The starting design is an antibody Fv modelled against the protein with UniProt accession C3MJB8.

Target: MRIKNKIKKRIIELIELAYITARKGDLELAREYIKLAEMYSRKGRIKIPLKYKRMFCRKCYTPLITGVTERRRIRSKILIRTCLICNWQRRYVLSRNKGSNKEN

Starting design: VH: EVQLLESGGDLVQPGGSLRLSCAASGFTFDDHAMSWVRQAPGKGLEWVSWISGGGYTTEYADSVKGRFTISRDNSQNTLYLQMNSLRVEDTAVYICAREDYEFMAGYRYFDHWGQGTLVTVSS VL: DIQMTQSPSSLSASVGDRVTITCRASQSIRSFLAWFQQKPGKAPKSLIYAASSRQSKVPTQFSGSGSGTDFTLTISSLQPEDFATYYCQQSYSTPYTFGGGTKVEIK

Structure prediction before any mutation:
Amino acid sequence: MRIKNKIKKRIIELIELAYITARKGDLELAREYIKLAEMYSRKGRIKIPLKYKRMFCRKCYTPLITGVTERRRIRSKILIRTCLICNWQRRYVLSRNKGSNKEN
Amino acid sequence: EVQLLESGGDLVQPGGSLRLSCAASGFTFDDHAMSWVRQAPGKGLEWVSWISGGGYTTEYADSVKGRFTISRDNSQNTLYLQMNSLRVEDTAVYICAREDYEFMAGYRYFDHWGQGTLVTVSS
Amino acid sequence: DIQMTQSPSSLSASVGDRVTITCRASQSIRSFLAWFQQKPGKAPKSLIYAASSRQSKVPTQFSGSGSGTDFTLTISSLQPEDFATYYCQQSYSTPYTFGGGTKVEIK
């Protein structure tokens, strides 16, 4: 297995673990897992897949769980996600292409 | 089209072991968490186990913890359930279920189900 | 564990009737509730997610409502193909749990 593939698997593993840890209520440990995944991504020069990058707050690194750590609202075809821990917002412009979203 | 096809159900004695498979097609398998759900004859639905899309995290119902192991092979688009130390109360149709994530609402839900495979545990 | 109490356990209704089925959670699950339909010998079919969001291709007679602990599935005008067993399910936390089911019988 190539080193890049091993690092990518570790990144995904850490983000998945962070999400479950946050669902069980340990947000501090969950954030540490996300910070570690980000470190592996930077050092290995490996992009975090978009679906996993959307799973946590980019400011405070809290895993985003709808109705627990984040709030969602839709206004004029814009999805607004608000981290309930640090109040950081991210906006997604809705498009015809599945999974294609832009930050405003 | 999304297809989920379970196999490996059989008649086994108490204390026996069995491995179930769920072959997935028509979608990107590793994008979806998966679950096993069981239904005893004439009874309701009972969630058994869950596995993340990457396969790195798992959850189990208390009734099967330590006896059952969920796994997946994303290169073969296959979900597994290894069942050990089987008991009569494990008798059920075992159904694999695909979890989808509705990005706009932020909720997870089972959106596709297989037909199931029957496991009978009797002495 | 979150217990899901579903009522009634069965009911009989005529085509065209309005049918309501209730589901109560033992603690708040916010809107992490789904409804499924199952016909004898068939796999479950997903109807409603997020308490009130209709799954694609699900007919408009099906609607869901509620949040917190009390949830309702409504069939506004029962069709011949709608007699089946209906289940609620919470996805707020593992273990995911189902209601006991409601069998809807025609006449």

Numbering is sequential along each chain. VH Ser52, Gly54, Tyr56 and Thr57 gather around Glu16 on a target helix, while VH Asp30 and Asp31 engage target Lys51. VH Tyr101, Phe103 and Met104 meet the target's strands around Arg72, and VL Arg30 rests on target loop residue Gly67. All structures and outcomes here are computed, and none is confirmed by experiment.

## Candidate 1

Q: How does predicted binding shift, if at all, with VH G54N?

A: It shifts downward. The Gly54 backbone hydrogen-bonds to target Glu16, but with asparagine the antibody has no reliable placement. Space beside the helix may be limited.

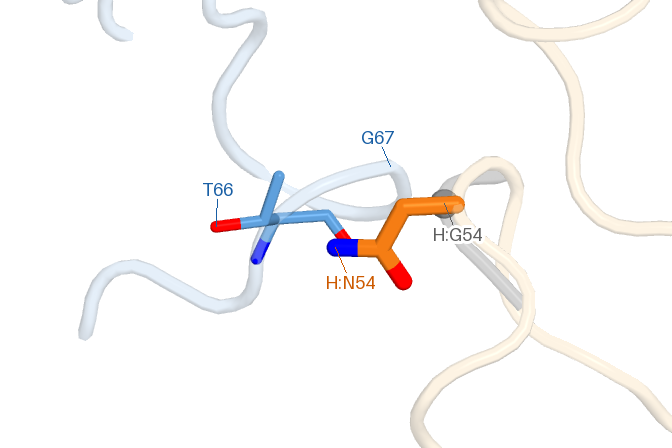
VH G54N is shown with target Thr66 and Gly67, with the old residue gray, the new one orange and the target blue. Here and below, any dashes link polar atoms that lie close in one sampled model; only those that persist from model to model count as bonds in the text.

## Candidate 2

Q: How does VH Y101H/VL F32W fare against the running best?

A: It is predicted to fare about equally, so the start stays. His101 loses tyrosine's hydrogen bond to target Arg72. Where Phe32 only grazes target Thr66, the larger Trp32 lies against target Arg23, Ile65 and Val68. The antibody shifts, and gains may offset losses.

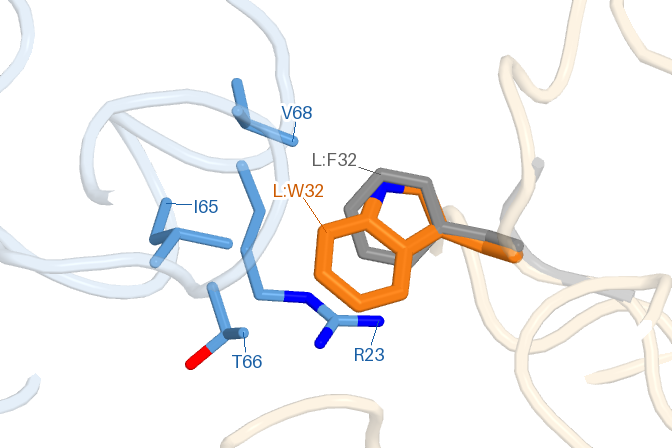
VL F32W is shown with target Arg23, Ile65, Thr66 and Val68.

## Candidate 3

Q: Does VH G54T improve complementarity with the target?

A: No, predicted binding worsens. Glycine's backbone bond to target Glu16 gives way to an uncertain pose. Branched threonine may crowd this spot, as asparagine seems to.

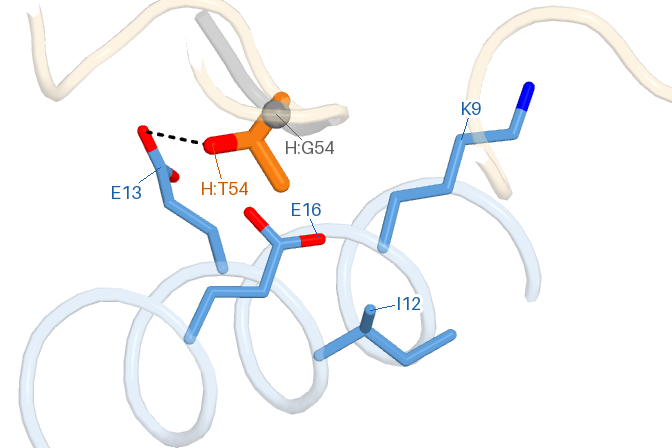
VH G54T is shown with target Lys9, Ile12, Glu13 and Glu16.

## Candidate 4

Q: Which way, if any, does modelled binding move with VH G54S/A105E?

A: It moves upward in the model, and this pair becomes the running best. Ser54 hydrogen-bonds to target Glu16 in place of glycine's backbone, a role that suits a small hydroxyl. Glu105, like alanine, only brushes target Thr66 and Arg72. As the pose adjusts, VH Thr57 gains a hydrogen bond to Glu16 and VH Tyr107 settles against Thr66, though VH Tyr56 loses its backbone bond. Neither mutation can be credited alone.

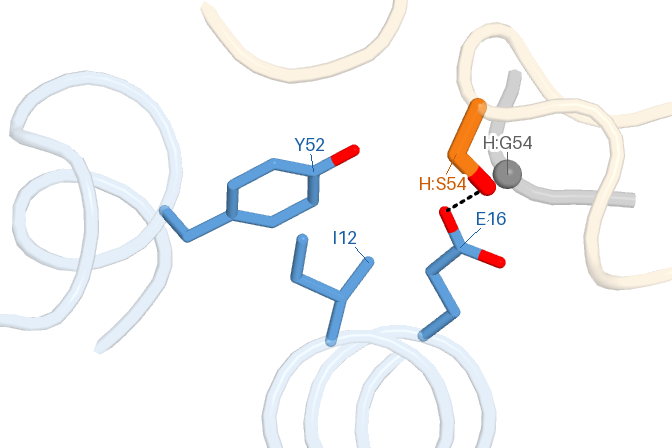
VH G54S is shown with target Ile12, Glu16 and Tyr52.

## Candidate 5

Q: How does VH G106K compare with the running best?

A: It is predicted to fare far worse. Gly106 sits just at the edge of target Thr66, and lysine leaves no dependable pose. A long side chain may not fit, or the loop may need glycine's flexibility.

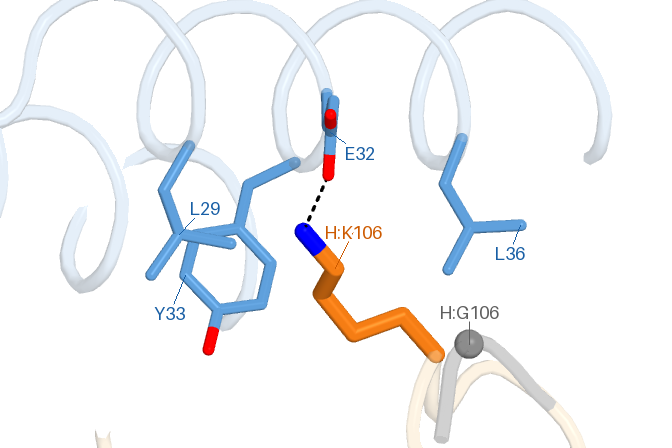
VH G106K is shown with target Leu29, Glu32, Tyr33 and Leu36.

## Candidate 6

Q: Does VH Y56H/E105A improve the fit at the interface?

A: No, computed binding worsens greatly. Tyr56 lies across target Lys9, Ile12 and Glu13, whereas Glu105 makes little contact. The variant cannot be placed with confidence. Histidine's smaller, more polar ring may cover the helix poorly, but the return to Ala105 could also contribute.

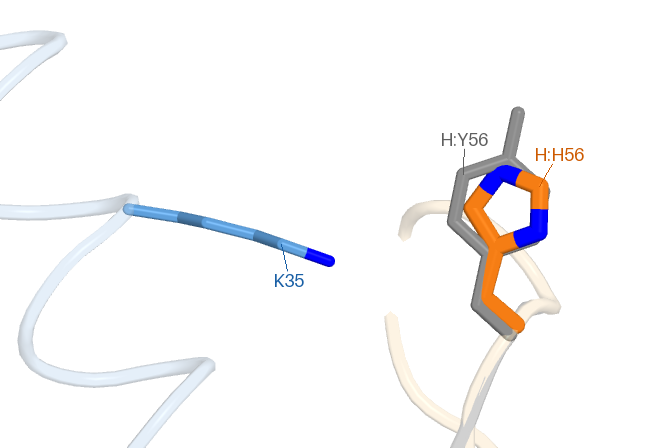
VH Y56H is shown with target Lys35.

## Candidate 7

Q: How does expected binding shift, if at all, with VH S54Q/E105A?

A: The prediction drops sharply. Serine's bond to target Glu16 is removed, along with Glu105's marginal contacts, and no convincing pose emerges. This variant differs from the start only by Gln54, again suggesting that the position has room for little more than serine.

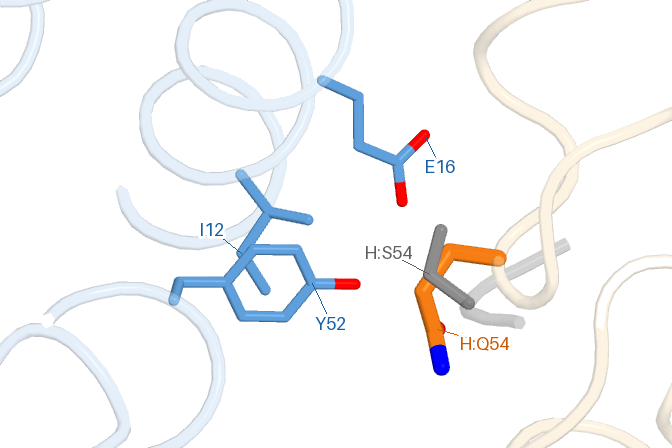
VH S54Q is shown with target Ile12, Glu16 and Tyr52.

## Candidate 8

Q: How does VL F32Y fare against the running best?

A: It is predicted to fare far better and is carried forward. Phe32 rests against target Ile65 and Val68, while Tyr32 hydrogen-bonds to the backbone of target Thr66. The added hydroxyl plausibly anchors the ring to this loop. In the shifted pose, VH Tyr101 regains its bond to target Arg72, although VH Asp30 and Asp31 release target Lys51.

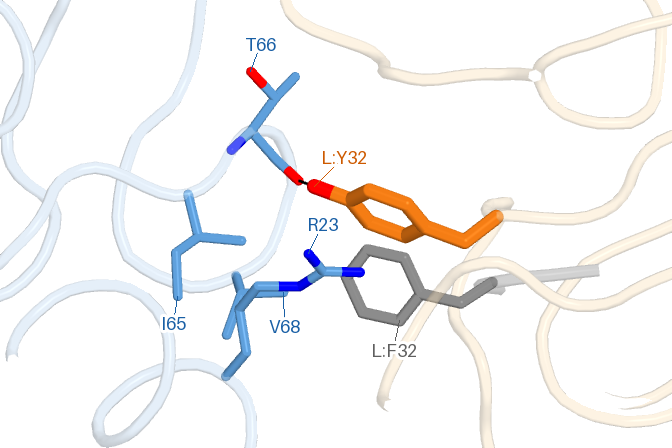
VL F32Y is shown with target Arg23, Ile65, Thr66 and Val68.

## Candidate 9

Q: Does VH W50S/G106D make the surfaces more complementary?

A: No, predicted binding worsens. Gly106 now has a backbone hydrogen bond to target Thr66, which Asp106 loses, and Ser50 gives up tryptophan's faint contact with target Ile20. The antibody moves, and VH Tyr101 and Phe103 lose their bonds to target Arg72. Replacing glycine is a plausible cause, though the two effects are not separated.

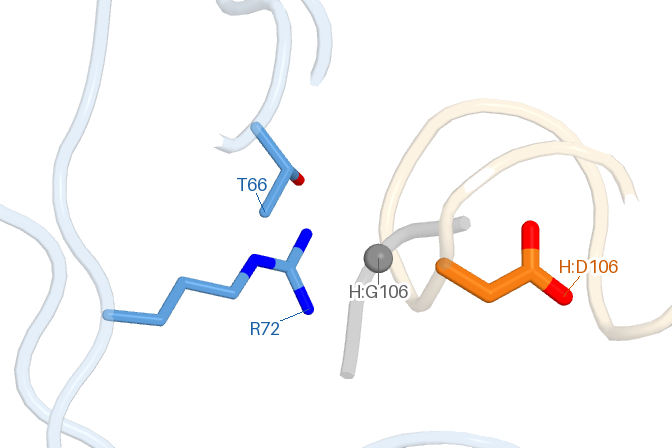
VH G106D is shown with target Thr66 and Arg72.

## Candidate 10

Q: What shift, if any, does VL Y92H bring to modelled binding?

A: It brings a large predicted fall. Tyr92 bonds through its backbone to target Arg23, whereas His92 touches target Gly67 and bonds to its backbone. The altered pose gains salt bridges to target Lys51 and Arg23, but separates VH Tyr101 from target Arg72 and VH Phe103 from target Leu79 and Arg81. Those strand contacts appear to matter more.

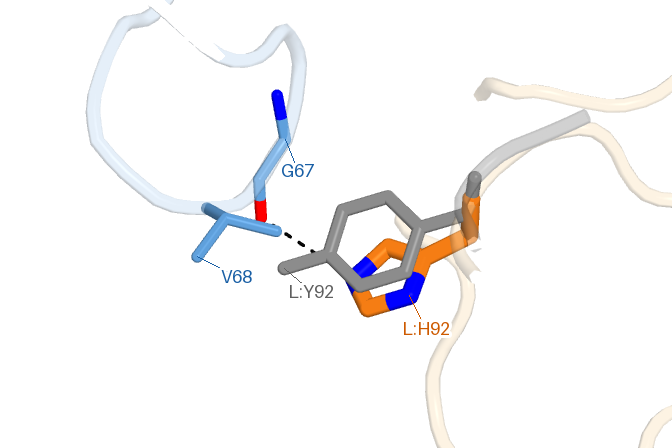
VL Y92H is shown with target Gly67 and Val68.

## Candidate 11

Q: How does VH E102S/E105Y compare with the running best?

A: It fares worse in the prediction. Neither glutamate has much target contact. Ser102 skims target Gly99 and Asn101, and Tyr105 hydrogen-bonds to target Lys98, all in the C-terminal tail. The contacts with target Lys51 return, but VH Tyr101 loses target Arg72 and VH Thr57 stops packing against target Glu16, which may outweigh the gains.

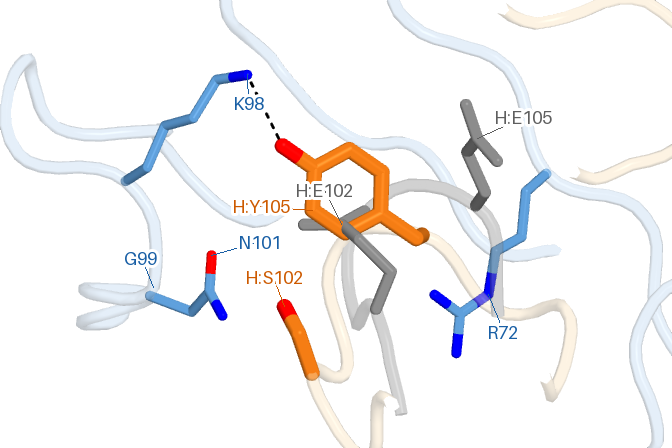
VH E102S/E105Y is shown with target Arg72, Lys98, Gly99 and Asn101.

## Candidate 12

Q: Does VH E102D/R108Y improve complementarity at the interface?

A: Yes, predicted binding improves, and both mutations join the running best. Arg108 hardly reaches target Tyr19, while Tyr108 packs against it. Neither acid at VH 102 holds a steady contact. Pairing aromatic rings is a likely explanation, and shedding a positive charge may suit this basic target, but R108Y is not tested alone.

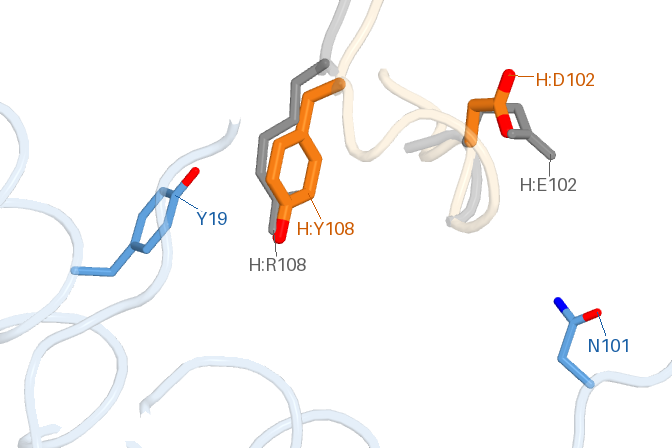
VH E102D/R108Y is shown with target Tyr19 and Asn101.

## Candidate 13

Q: Which way, if any, does computed binding move with VH G106Y?

A: It moves steeply downward in the model. Glycine's backbone bond to target Thr66 is exchanged for packing and hydrogen bonds along the target's tail, around Gly99 and Ser100. The repositioned antibody loses VH contacts from Thr57, Tyr101 and Phe103 to target Ile20, Arg72 and Arg54, respectively. The bulky ring seems to disrupt the main interface.

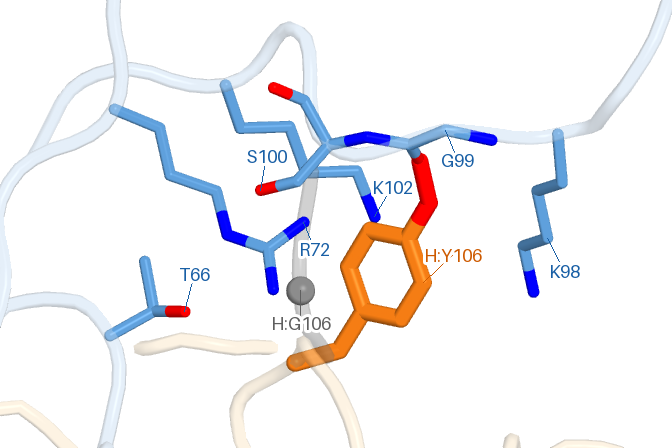
VH G106Y is shown with target Thr66, Arg72, Lys98, Gly99, Ser100 and Lys102.

## Candidate 14

Q: How does VH M104L/VL Y32Q fare against the running best?

A: It is predicted to fare worse. Leu104 keeps methionine's backbone bond to target Arg72 and its contact with target Ile74, but trades target Leu94 for Asn101. Gln32 loses tyrosine's bond to target Thr66 and only grazes target Arg23. Either the shorter hydrophobic reach or the missing hydrogen bond could be responsible.

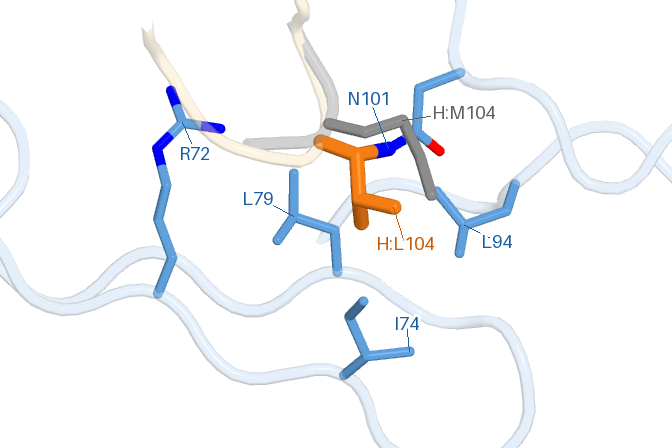
VH M104L is shown with target Arg72, Ile74, Leu79, Leu94 and Asn101.

## What this target wants

The best design overall is candidate 12, carrying VH G54S/E102D/A105E/R108Y and VL F32Y. It is predicted to bind far better than the start, with a confidently modelled interface.

Final design: VH: EVQLLESGGDLVQPGGSLRLSCAASGFTFDDHAMSWVRQAPGKGLEWVSWISGSGYTTEYADSVKGRFTISRDNSQNTLYLQMNSLRVEDTAVYICAREDYDFMEGYYYFDHWGQGTLVTVSS VL: DIQMTQSPSSLSASVGDRVTITCRASQSIRSYLAWFQQKPGKAPKSLIYAASSRQSKVPTQFSGSGSGTDFTLTISSLQPEDFATYYCQQSYSTPYTFGGGTKVEIK

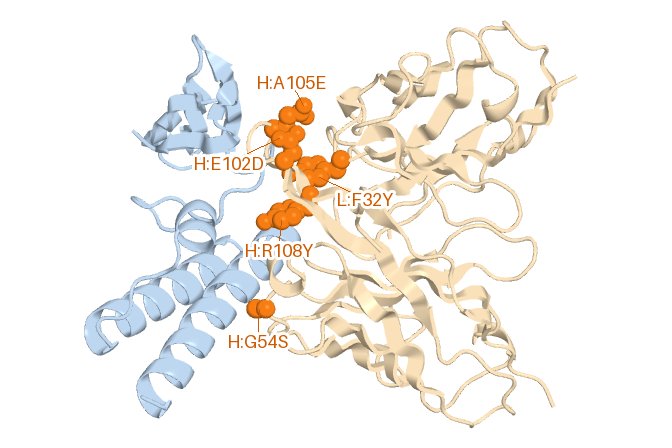
The final complex shows the target in pale blue and the binder in pale orange, with side chains that differ from the start as orange spheres.

Along the target's first helix, the predictions favor small hydroxyl side chains at VH 52, 54 and 57 that hydrogen-bond to target Glu16. Tyrosines at VH 56 and 108 cover the surface around target Ile12 and Tyr19.

On the strands, they favor VH Tyr101 bonded to target Arg72, with hydrophobic VH Phe103 and Met104 against target Ile74, Leu79, Tyr92 and Leu94. At the target's Thr66 loop, they favor VL Tyr32, the clearest single gain, together with VL Tyr92 and glycine at VH 106.

The predictions argue against side chains larger than serine at VH 54, replacing VH Gly106, and histidine at VL 92. They also disfavor gaining contacts with the target's tail or Lys51 at the expense of those around its Thr66 and Arg72.